The target is a hemerythrin-like domain-containing protein from Nitrospira.

Target sequence: MAGLIQELKEHHVHLLSILQLAKLNGFATLETRELLRSARTTLLDHLRKEDLELYPVLRTAAAKNPAVKGTLDTFAADMADTSNLAIAFFKKCDQGGTDHDLSKEFGLLIAKLRSRIRREEELLYPLFEQLTAKPAA

Starting nanobody, numbered sequentially along the chain: QVQLVESGGGLVQAGGSLRLSCTASGRPFRINAVAWFRQAPGKEREFLATVFRYNGGPYYMDSVKGRFTISRDKGKNTVYLQMDSLKPEDTAVYYCTALVGADAENAYWGQGTQVTVSS

Folding the sequences together gives this model.
């Protein structure tokens, strides 16, 4: 329990590291496609872990606390858009595209991912830690 | 500032082996990944292998899988690339890079070390 937020933060850094290596190598190569498949797996495992371990706690708290609900609603509005953008990008990489087009779409994806990650780490994760803090024994 | 220094390059006959080192220096910093690239004259830079800090690695491109081994000394600031069964096509300048920081935005590069494989 005390390790969930740290693990989720490690997923974030790992995902961004894979994506940065893919950018450094360029998007037209088979090697980059392997890196991007690893990024896709990392993202999907991360999202599943949030769905199973993070959001149930937040949703339960939101039912009783308008401030928590407000915070959670803000993230819900953005979650599907970012996930859909990422899935579409990974699919386009598998189907092949010009390096120019993929690089432009990558820039848009990485900007949205960085923004979402920052908001999760600054707002959502501290809220979860506050809600799950154990009282003094 | 992170400074990376590659070493261990040189001239070797086909079928031979070399071990490259990438040593990071500077004040305490969080390295999230260390990767090896190479660039032969007239060709684009090619990613070869990486180790990640989290749940990570080693990960290899197919072109070098089975011949190259990347390793990281967790107690040291050094990453190695063991290169076996070298071919003339492996001739290139070899670079290490480190991705640092919480969002992995910054990539730092070494100066490169020349590997030359003679037939």

All structures and binding changes described here are computer predictions, not laboratory measurements.

## Mutant 1: N32L

The binder's N32, in CDR1, rests against target V13. Would leucine suit this hydrophobic neighbor better?

The mutation is expected to hurt. L32 still touches V13, and binder M61 and E105 gain contacts with target E34 and Q20, so the contacts do not explain the loss.

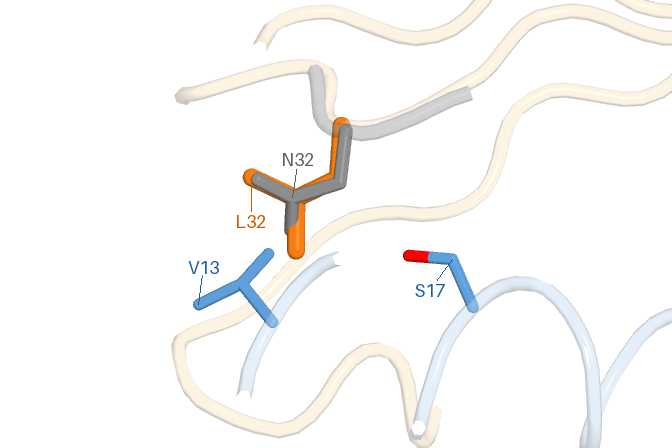
N32L near target V13 and S17, with the old side chain gray, the new one orange and target residues blue. Here and below, any dashes link polar atoms that lie close in one sampled model; the description keeps to bonds found in a majority of the models.

## Mutant 2: E105W

In CDR3, E105 lies against target R114. What happens when a large aromatic replaces the acid?

The swap is predicted to be harmless but no improvement, and is not kept. W105 touches target Q20, F106, I110 and R114 and makes a backbone hydrogen bond with Q20. Binder D103 loses its backbone bond with R114, which may offset the extra packing.

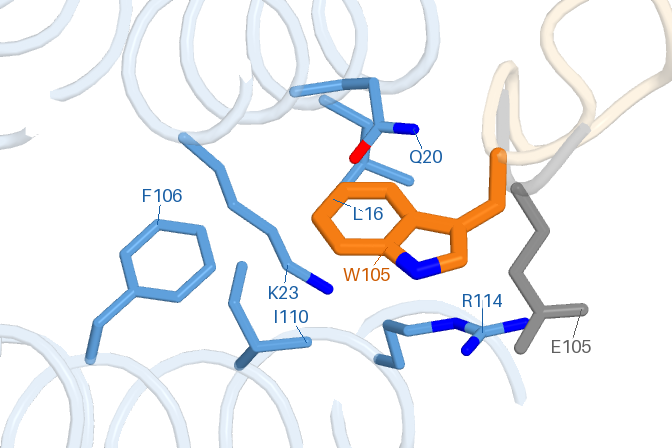
E105W with target Q20, F106, I110 and R114.

## Mutant 3: R53A

R53, in CDR2, forms a salt bridge with target E10. How much does that pairing matter?

Predicted binding hardly changes, and the baseline stays. A53 has no lasting target contact, suggesting that the bridge adds little, as is common for charge pairs exposed to water.

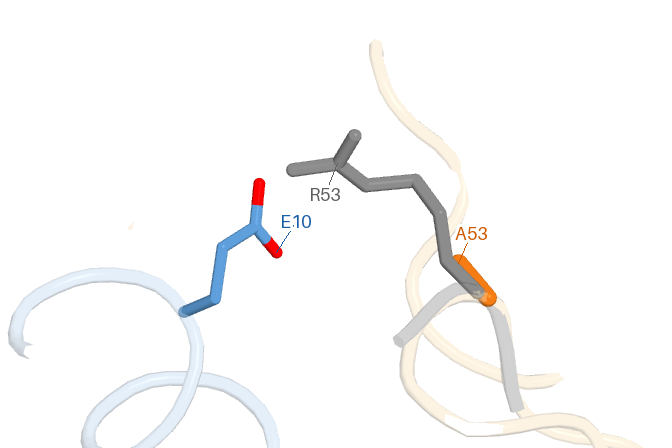
R53A beside target E10.

## Mutant 4: A35S/F52S/A104I

Binder A35 grazes target L21, F52 covers target H14, S17, I18 and L21, and A104 meets target L16 and S17. How do two serines and an isoleucine fare here?

The result is a large predicted loss. S35 still grazes L21, S52 only brushes target V13, and I104 reaches target L16, L19, Q20 and I110. Framework residues F37 and F47 lose contacts with target N25. Stripping away the packing at 52 may contribute, but the mutations cannot be judged separately.

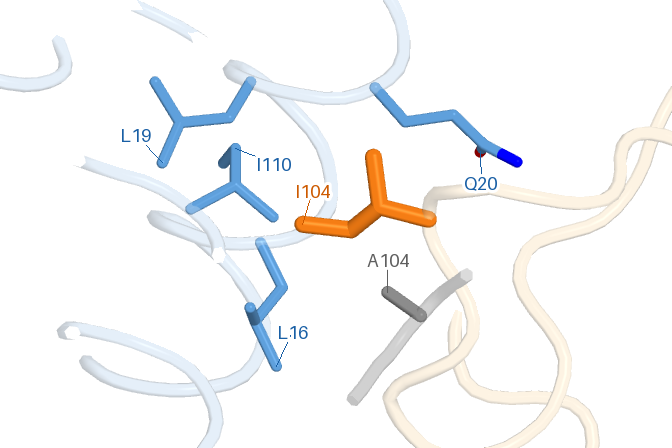
A104I with target L16, L19, Q20 and I110, the old binder overlaid on the new pose.

## Mutant 5: T50G/R53F/A104I

T50, in CDR2, sits against target L21, while R53 pairs with target E10 and A104 touches target L16 and S17. What if all three change?

This combination is expected to hurt badly. Neither G50 nor F53 holds a target contact, though I104 meets target L16, Q20, F106 and I110. Since R53 has already proved dispensable in the model, a gap beside L21 is a plausible cause, but an untested one.

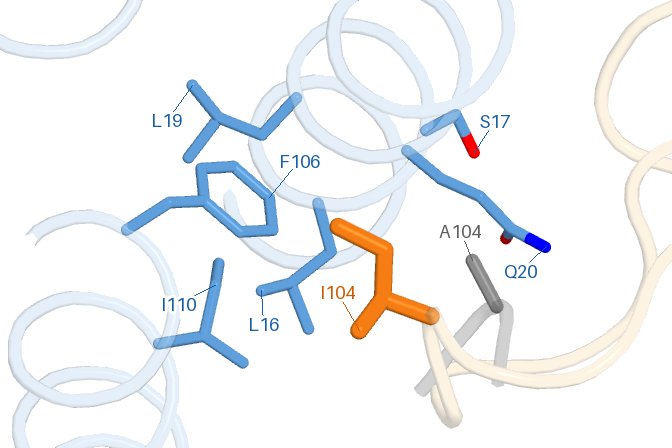
A104I among target L16, Q20, F106 and I110.

## Mutant 6: N32R

Binder N32 touches target V13. How does a long, positively charged side chain do there?

It is predicted to be helpful, and N32R enters the baseline. R32 keeps the V13 contact, and the differences lie elsewhere. Binder Y59 reaches target I18, M61 and D62 engage target E34, and binder E46 is no longer close to the like-charged target E31. F52 and D103 each lose a contact. The gain may reflect a small shift in how the whole nanobody sits.

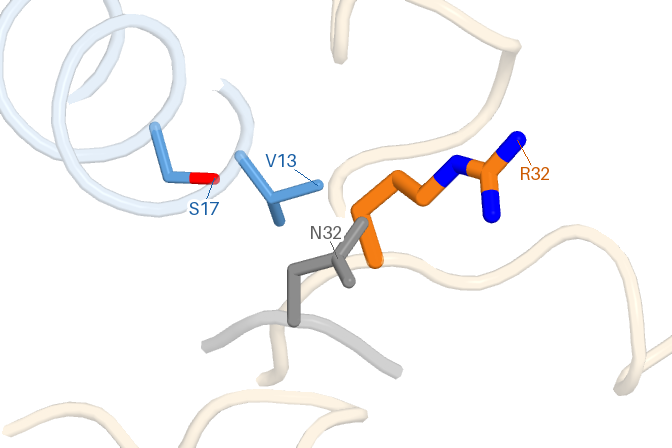
N32R near target V13 and S17.

## Mutant 7: A33N

A33, in CDR1, only skims target S17. Is a hydrogen-bonding side chain preferable?

The model predicts a loss. N33 does bond to S17, but CDR3 residues D103, E105 and A107 lose contacts with target L16, Q20 and L24, respectively. The added bulk probably disturbs the seating of that loop.

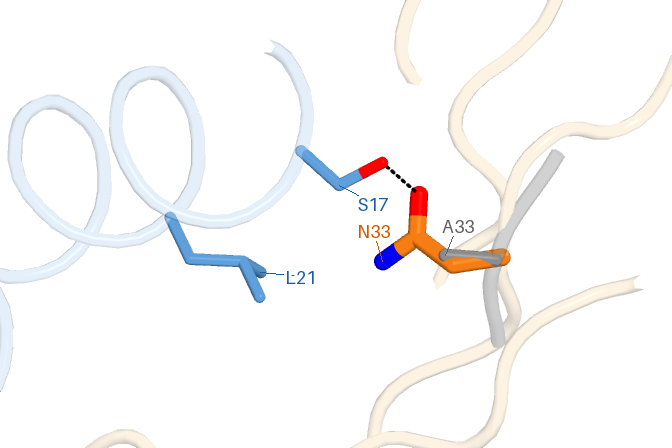
A33N beside target S17 and L21.

## Mutant 8: A104I

In the current baseline, A104 lightly touches target L16, S17, Q20 and R114. What does isoleucine do on its own?

It brings a predicted gain and is carried forward. I104 packs against target Q20, F106 and I110, with a backbone hydrogen bond to Q20. Binder R32 now touches L16 and bonds to S17 and Q20, although A35 and D103 lose packing. The larger side chain likely fills hydrophobic space that alanine leaves open. Mutants 4 and 5 also contain A104I, so their losses probably come from its companions or the different background.

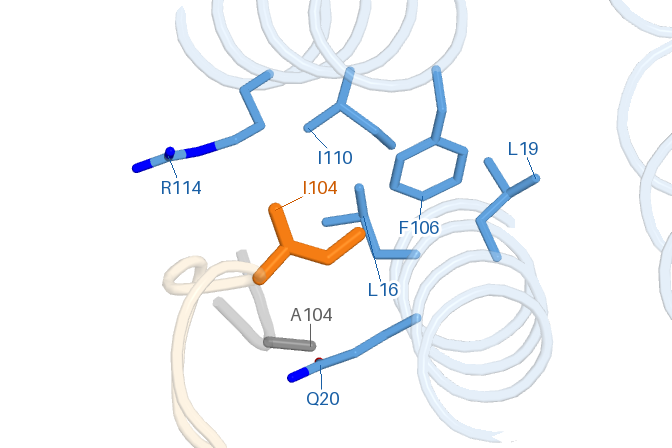
A104I with target L16, Q20, F106, I110 and R114, the old binder overlaid on the new pose.

## Mutant 9: Y59K/L99T/I104L

Binder Y59 covers target I18, L35 and S38. L99 lies on target S17, Q20 and L21, and I104 on target Q20, F106 and I110. What follows from replacing all three?

The predicted loss is severe. The model cannot place the nanobody reliably, so no new contacts can be read. Putting polar residues at two largely hydrophobic contacts, 59 and 99, is a likely cause, though no mutation is isolated.

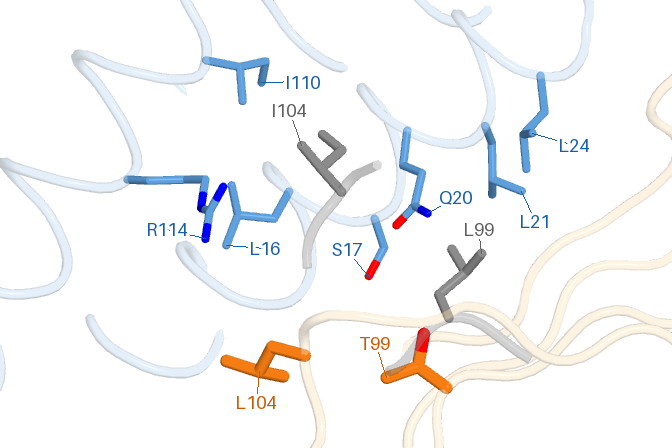
I104L and L99T overlaid on the earlier design's pose, near target L16, Q20, L21 and I110.

## Mutant 10: F52T/R53G/G57R

F52 now lies over target H14, S17 and I18, while R53 and G57 have no persistent target contact. How does this remodeling of CDR2 fare?

It is expected to help, and all three mutations join the baseline. T52 and R57 both touch H14 and hydrogen-bond to it, while G53 brushes target E10 and V13. Binder Y54 and D103 gain backbone bonds with target E10 and R114, and A35 regains target L21, but R32 gives up its recently added contacts. Polar partners probably suit the histidine ring, although the credit belongs to the set.

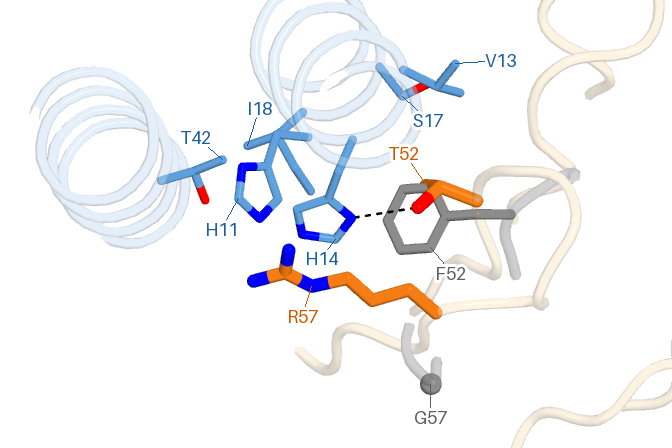
F52T and G57R around target H14, with V13, S17 and I18 nearby.

## Mutant 11: N55L

N55, in CDR2, makes only glancing contact with target E10. Does leucine change anything?

The mutation is predicted to be harmless, without a gain, and is left behind. L55 rests on E10 and forms a backbone hydrogen bond with it. A hydrophobic side chain presumably has little to gain from a glutamate.

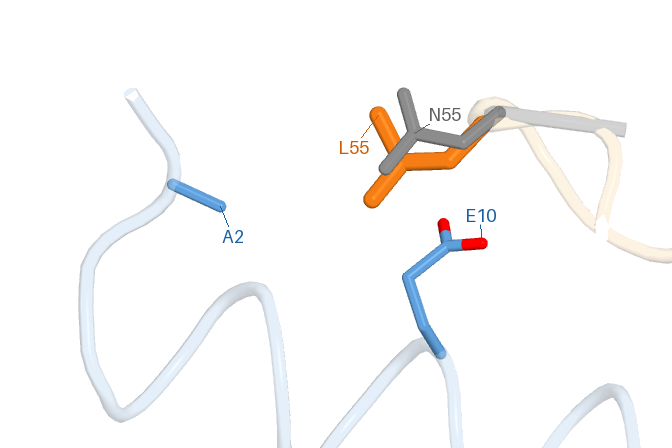
N55L with target A2 and E10.

## Mutant 12: A33Y

Binder A33 still just skims target S17. What would an aromatic ring do in this space?

Tyrosine is predicted to be very harmful. Y33 touches target V13, H14 and S17 and bonds to H14, but binder T52 loses its hold on H14 and S17. Binder E46 also returns close to target E31. As with asparagine, a larger residue at 33 seems to win contacts at its neighbors' expense.

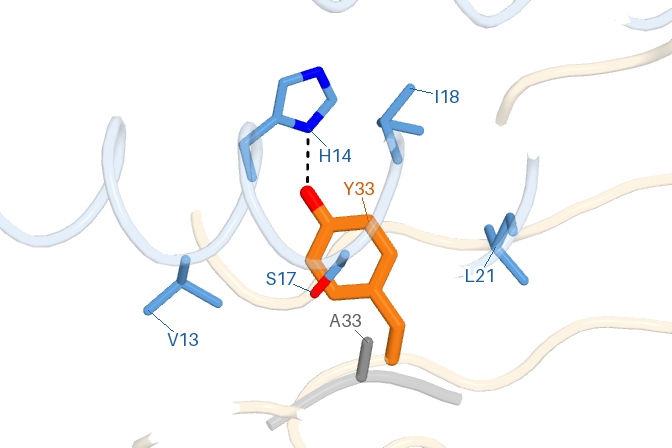
A33Y among target V13, H14, S17, I18 and L21.

## Mutant 13: R32I/T52V/L99I

R32 touches target V13, T52 bonds to target H14, and L99 lies on target S17, Q20 and L21. Can branched hydrophobic residues stand in for them?

Together they are expected to hurt greatly, and no dependable pose emerges. Valine lacks the hydroxyl that threonine offers H14, and isoleucine branches closer to the backbone than leucine. Either could matter, as could losing R32.

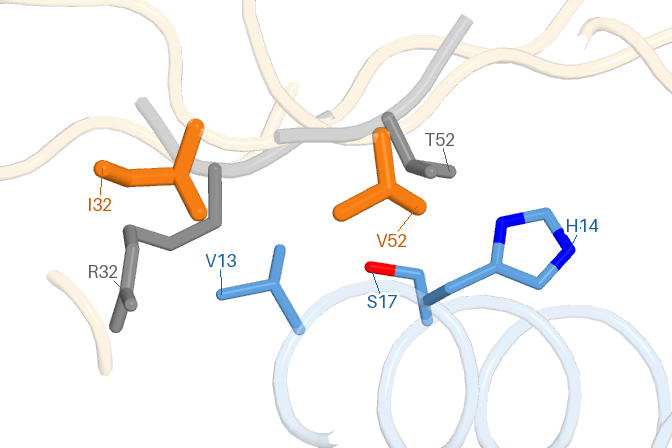
T52V and R32I overlaid on the earlier design's pose, near target V13, H14 and S17.

## Mutant 14: R32Y/R57L/D103N

R32 meets target V13 and R57 bonds to target H14. D103 contacts target R114 and forms a salt bridge with target R118. What is the effect of removing these three charges?

The mutant shows a predicted loss. Y32 still touches V13, L57 touches H14, and N103 keeps its packing and backbone bond with R114. The H14 hydrogen bond from 57 and the R118 bridge are gone, however, suggesting that packing alone does not replace them.

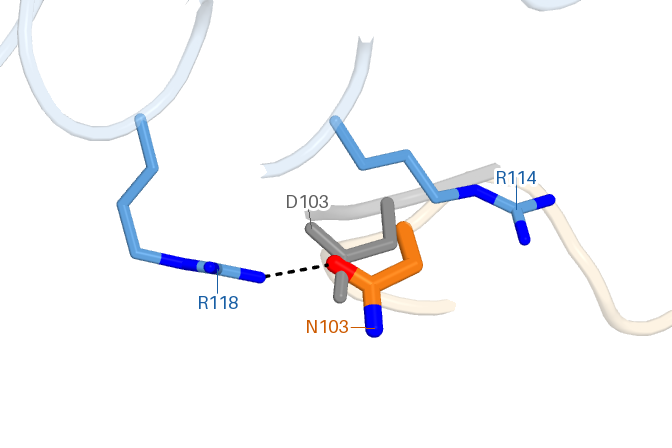
D103N beside target R114 and R118.

## Mutant 15: R32V/N55H/R57Y

R32 rests on target V13, N55 grazes target E10, and R57 bonds to target H14. How do a valine and two rings compare?

They are predicted to be harmful. V32 only brushes V13 and target S17, H55 lies against E10, and Y57 touches H14 without bonding. Like mutant 14, this removes both arginines, so their contributions cannot be separated.

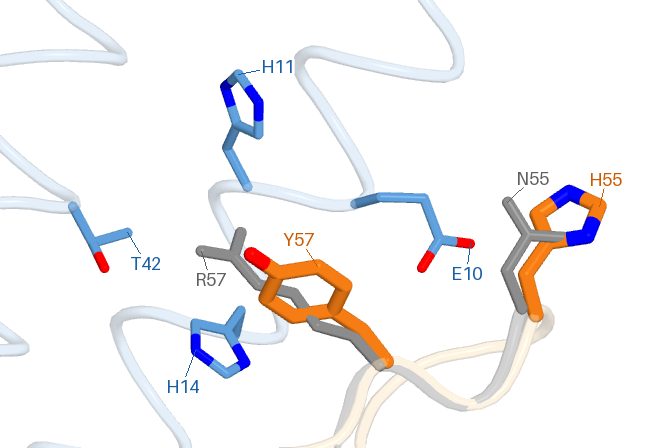
R57Y and N55H with target E10, H11, H14 and T42.

## Mutant 16: I104V

In this baseline, I104 sits against target V13 and L16, and its backbone bonds to target R114. Does one carbon fewer matter?

Predicted binding is about the same, and isoleucine stays. V104 touches L16 and target S17 and keeps the backbone bond, while binder E105 loses a salt bridge with R114. Either branched side chain seems sufficient.

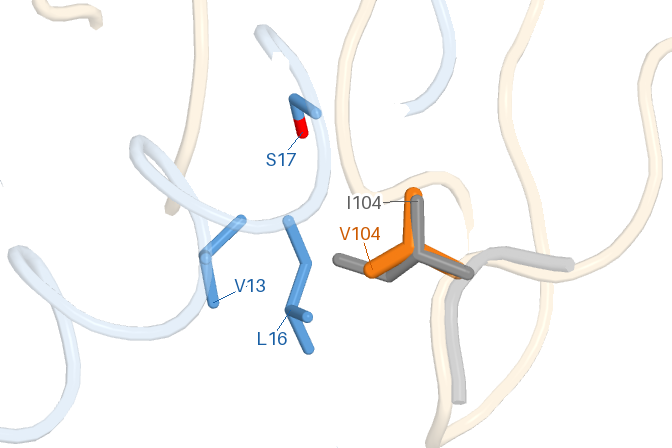
I104V near target V13, L16 and S17.

## Mutant 17: N55S

Binder N55 barely reaches target E10. What does a small hydroxyl side chain offer?

Serine is expected neither to help nor to hurt, and is not adopted. S55 bonds to E10 through both backbone and side chain, but such bonds probably do little more than replace those to water.

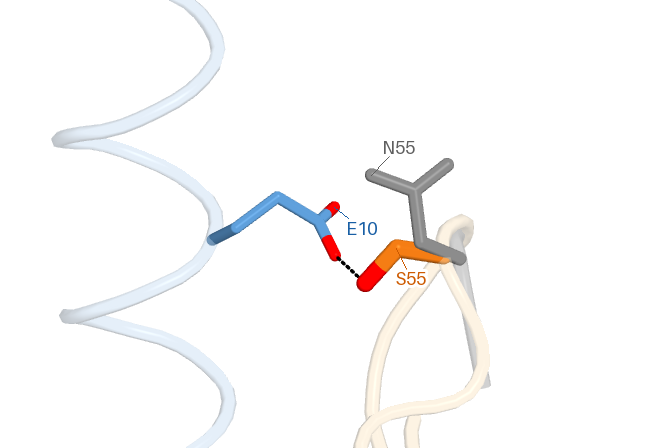
N55S beside target E10.

## What the predictions favor

The best design is mutant 10, which carries N32R/F52T/R53G/G57R/A104I. It has a confidently modelled interface and a large predicted gain over the start.

Final sequence: QVQLVESGGGLVQAGGSLRLSCTASGRPFRIRAVAWFRQAPGKEREFLATVTGYNGRPYYMDSVKGRFTISRDKGKNTVYLQMDSLKPEDTAVYYCTALVGADIENAYWGQGTQVTVSS

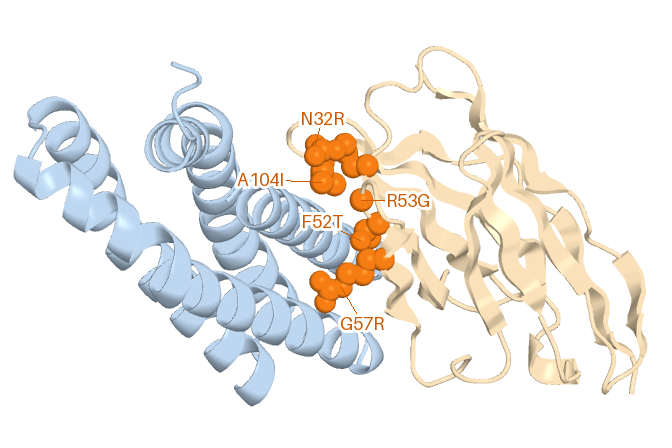
The final complex, target in pale blue and binder in pale orange, with side chains changed from the start shown as orange spheres.

The predictions favor keeping a largely hydrophobic cover over the target's helices. Binder A35, F37, F47, T50 and L99 surround target L21, F37 and W109 meet target L24, and Y59 and M61 cover target L35. Mutants that alter 50, 59 or 99 all fare badly, though always with other mutations present.

Target H14 appears to prefer hydrogen-bonding partners, supplied by T52 and R57. Arginine is favored at binder position 32, for reasons that may be indirect. Position 104 suits isoleucine or valine against target L16, and an acid at 103 pairs with target R118 in the best design.

Extra contacts from binder 55 to target E10, or from a tryptophan at 105, bring no predicted benefit, and the salt bridge from 53 is expendable. The changes to avoid are enlarging A33, putting leucine at 32, and trading away both R32 and R57.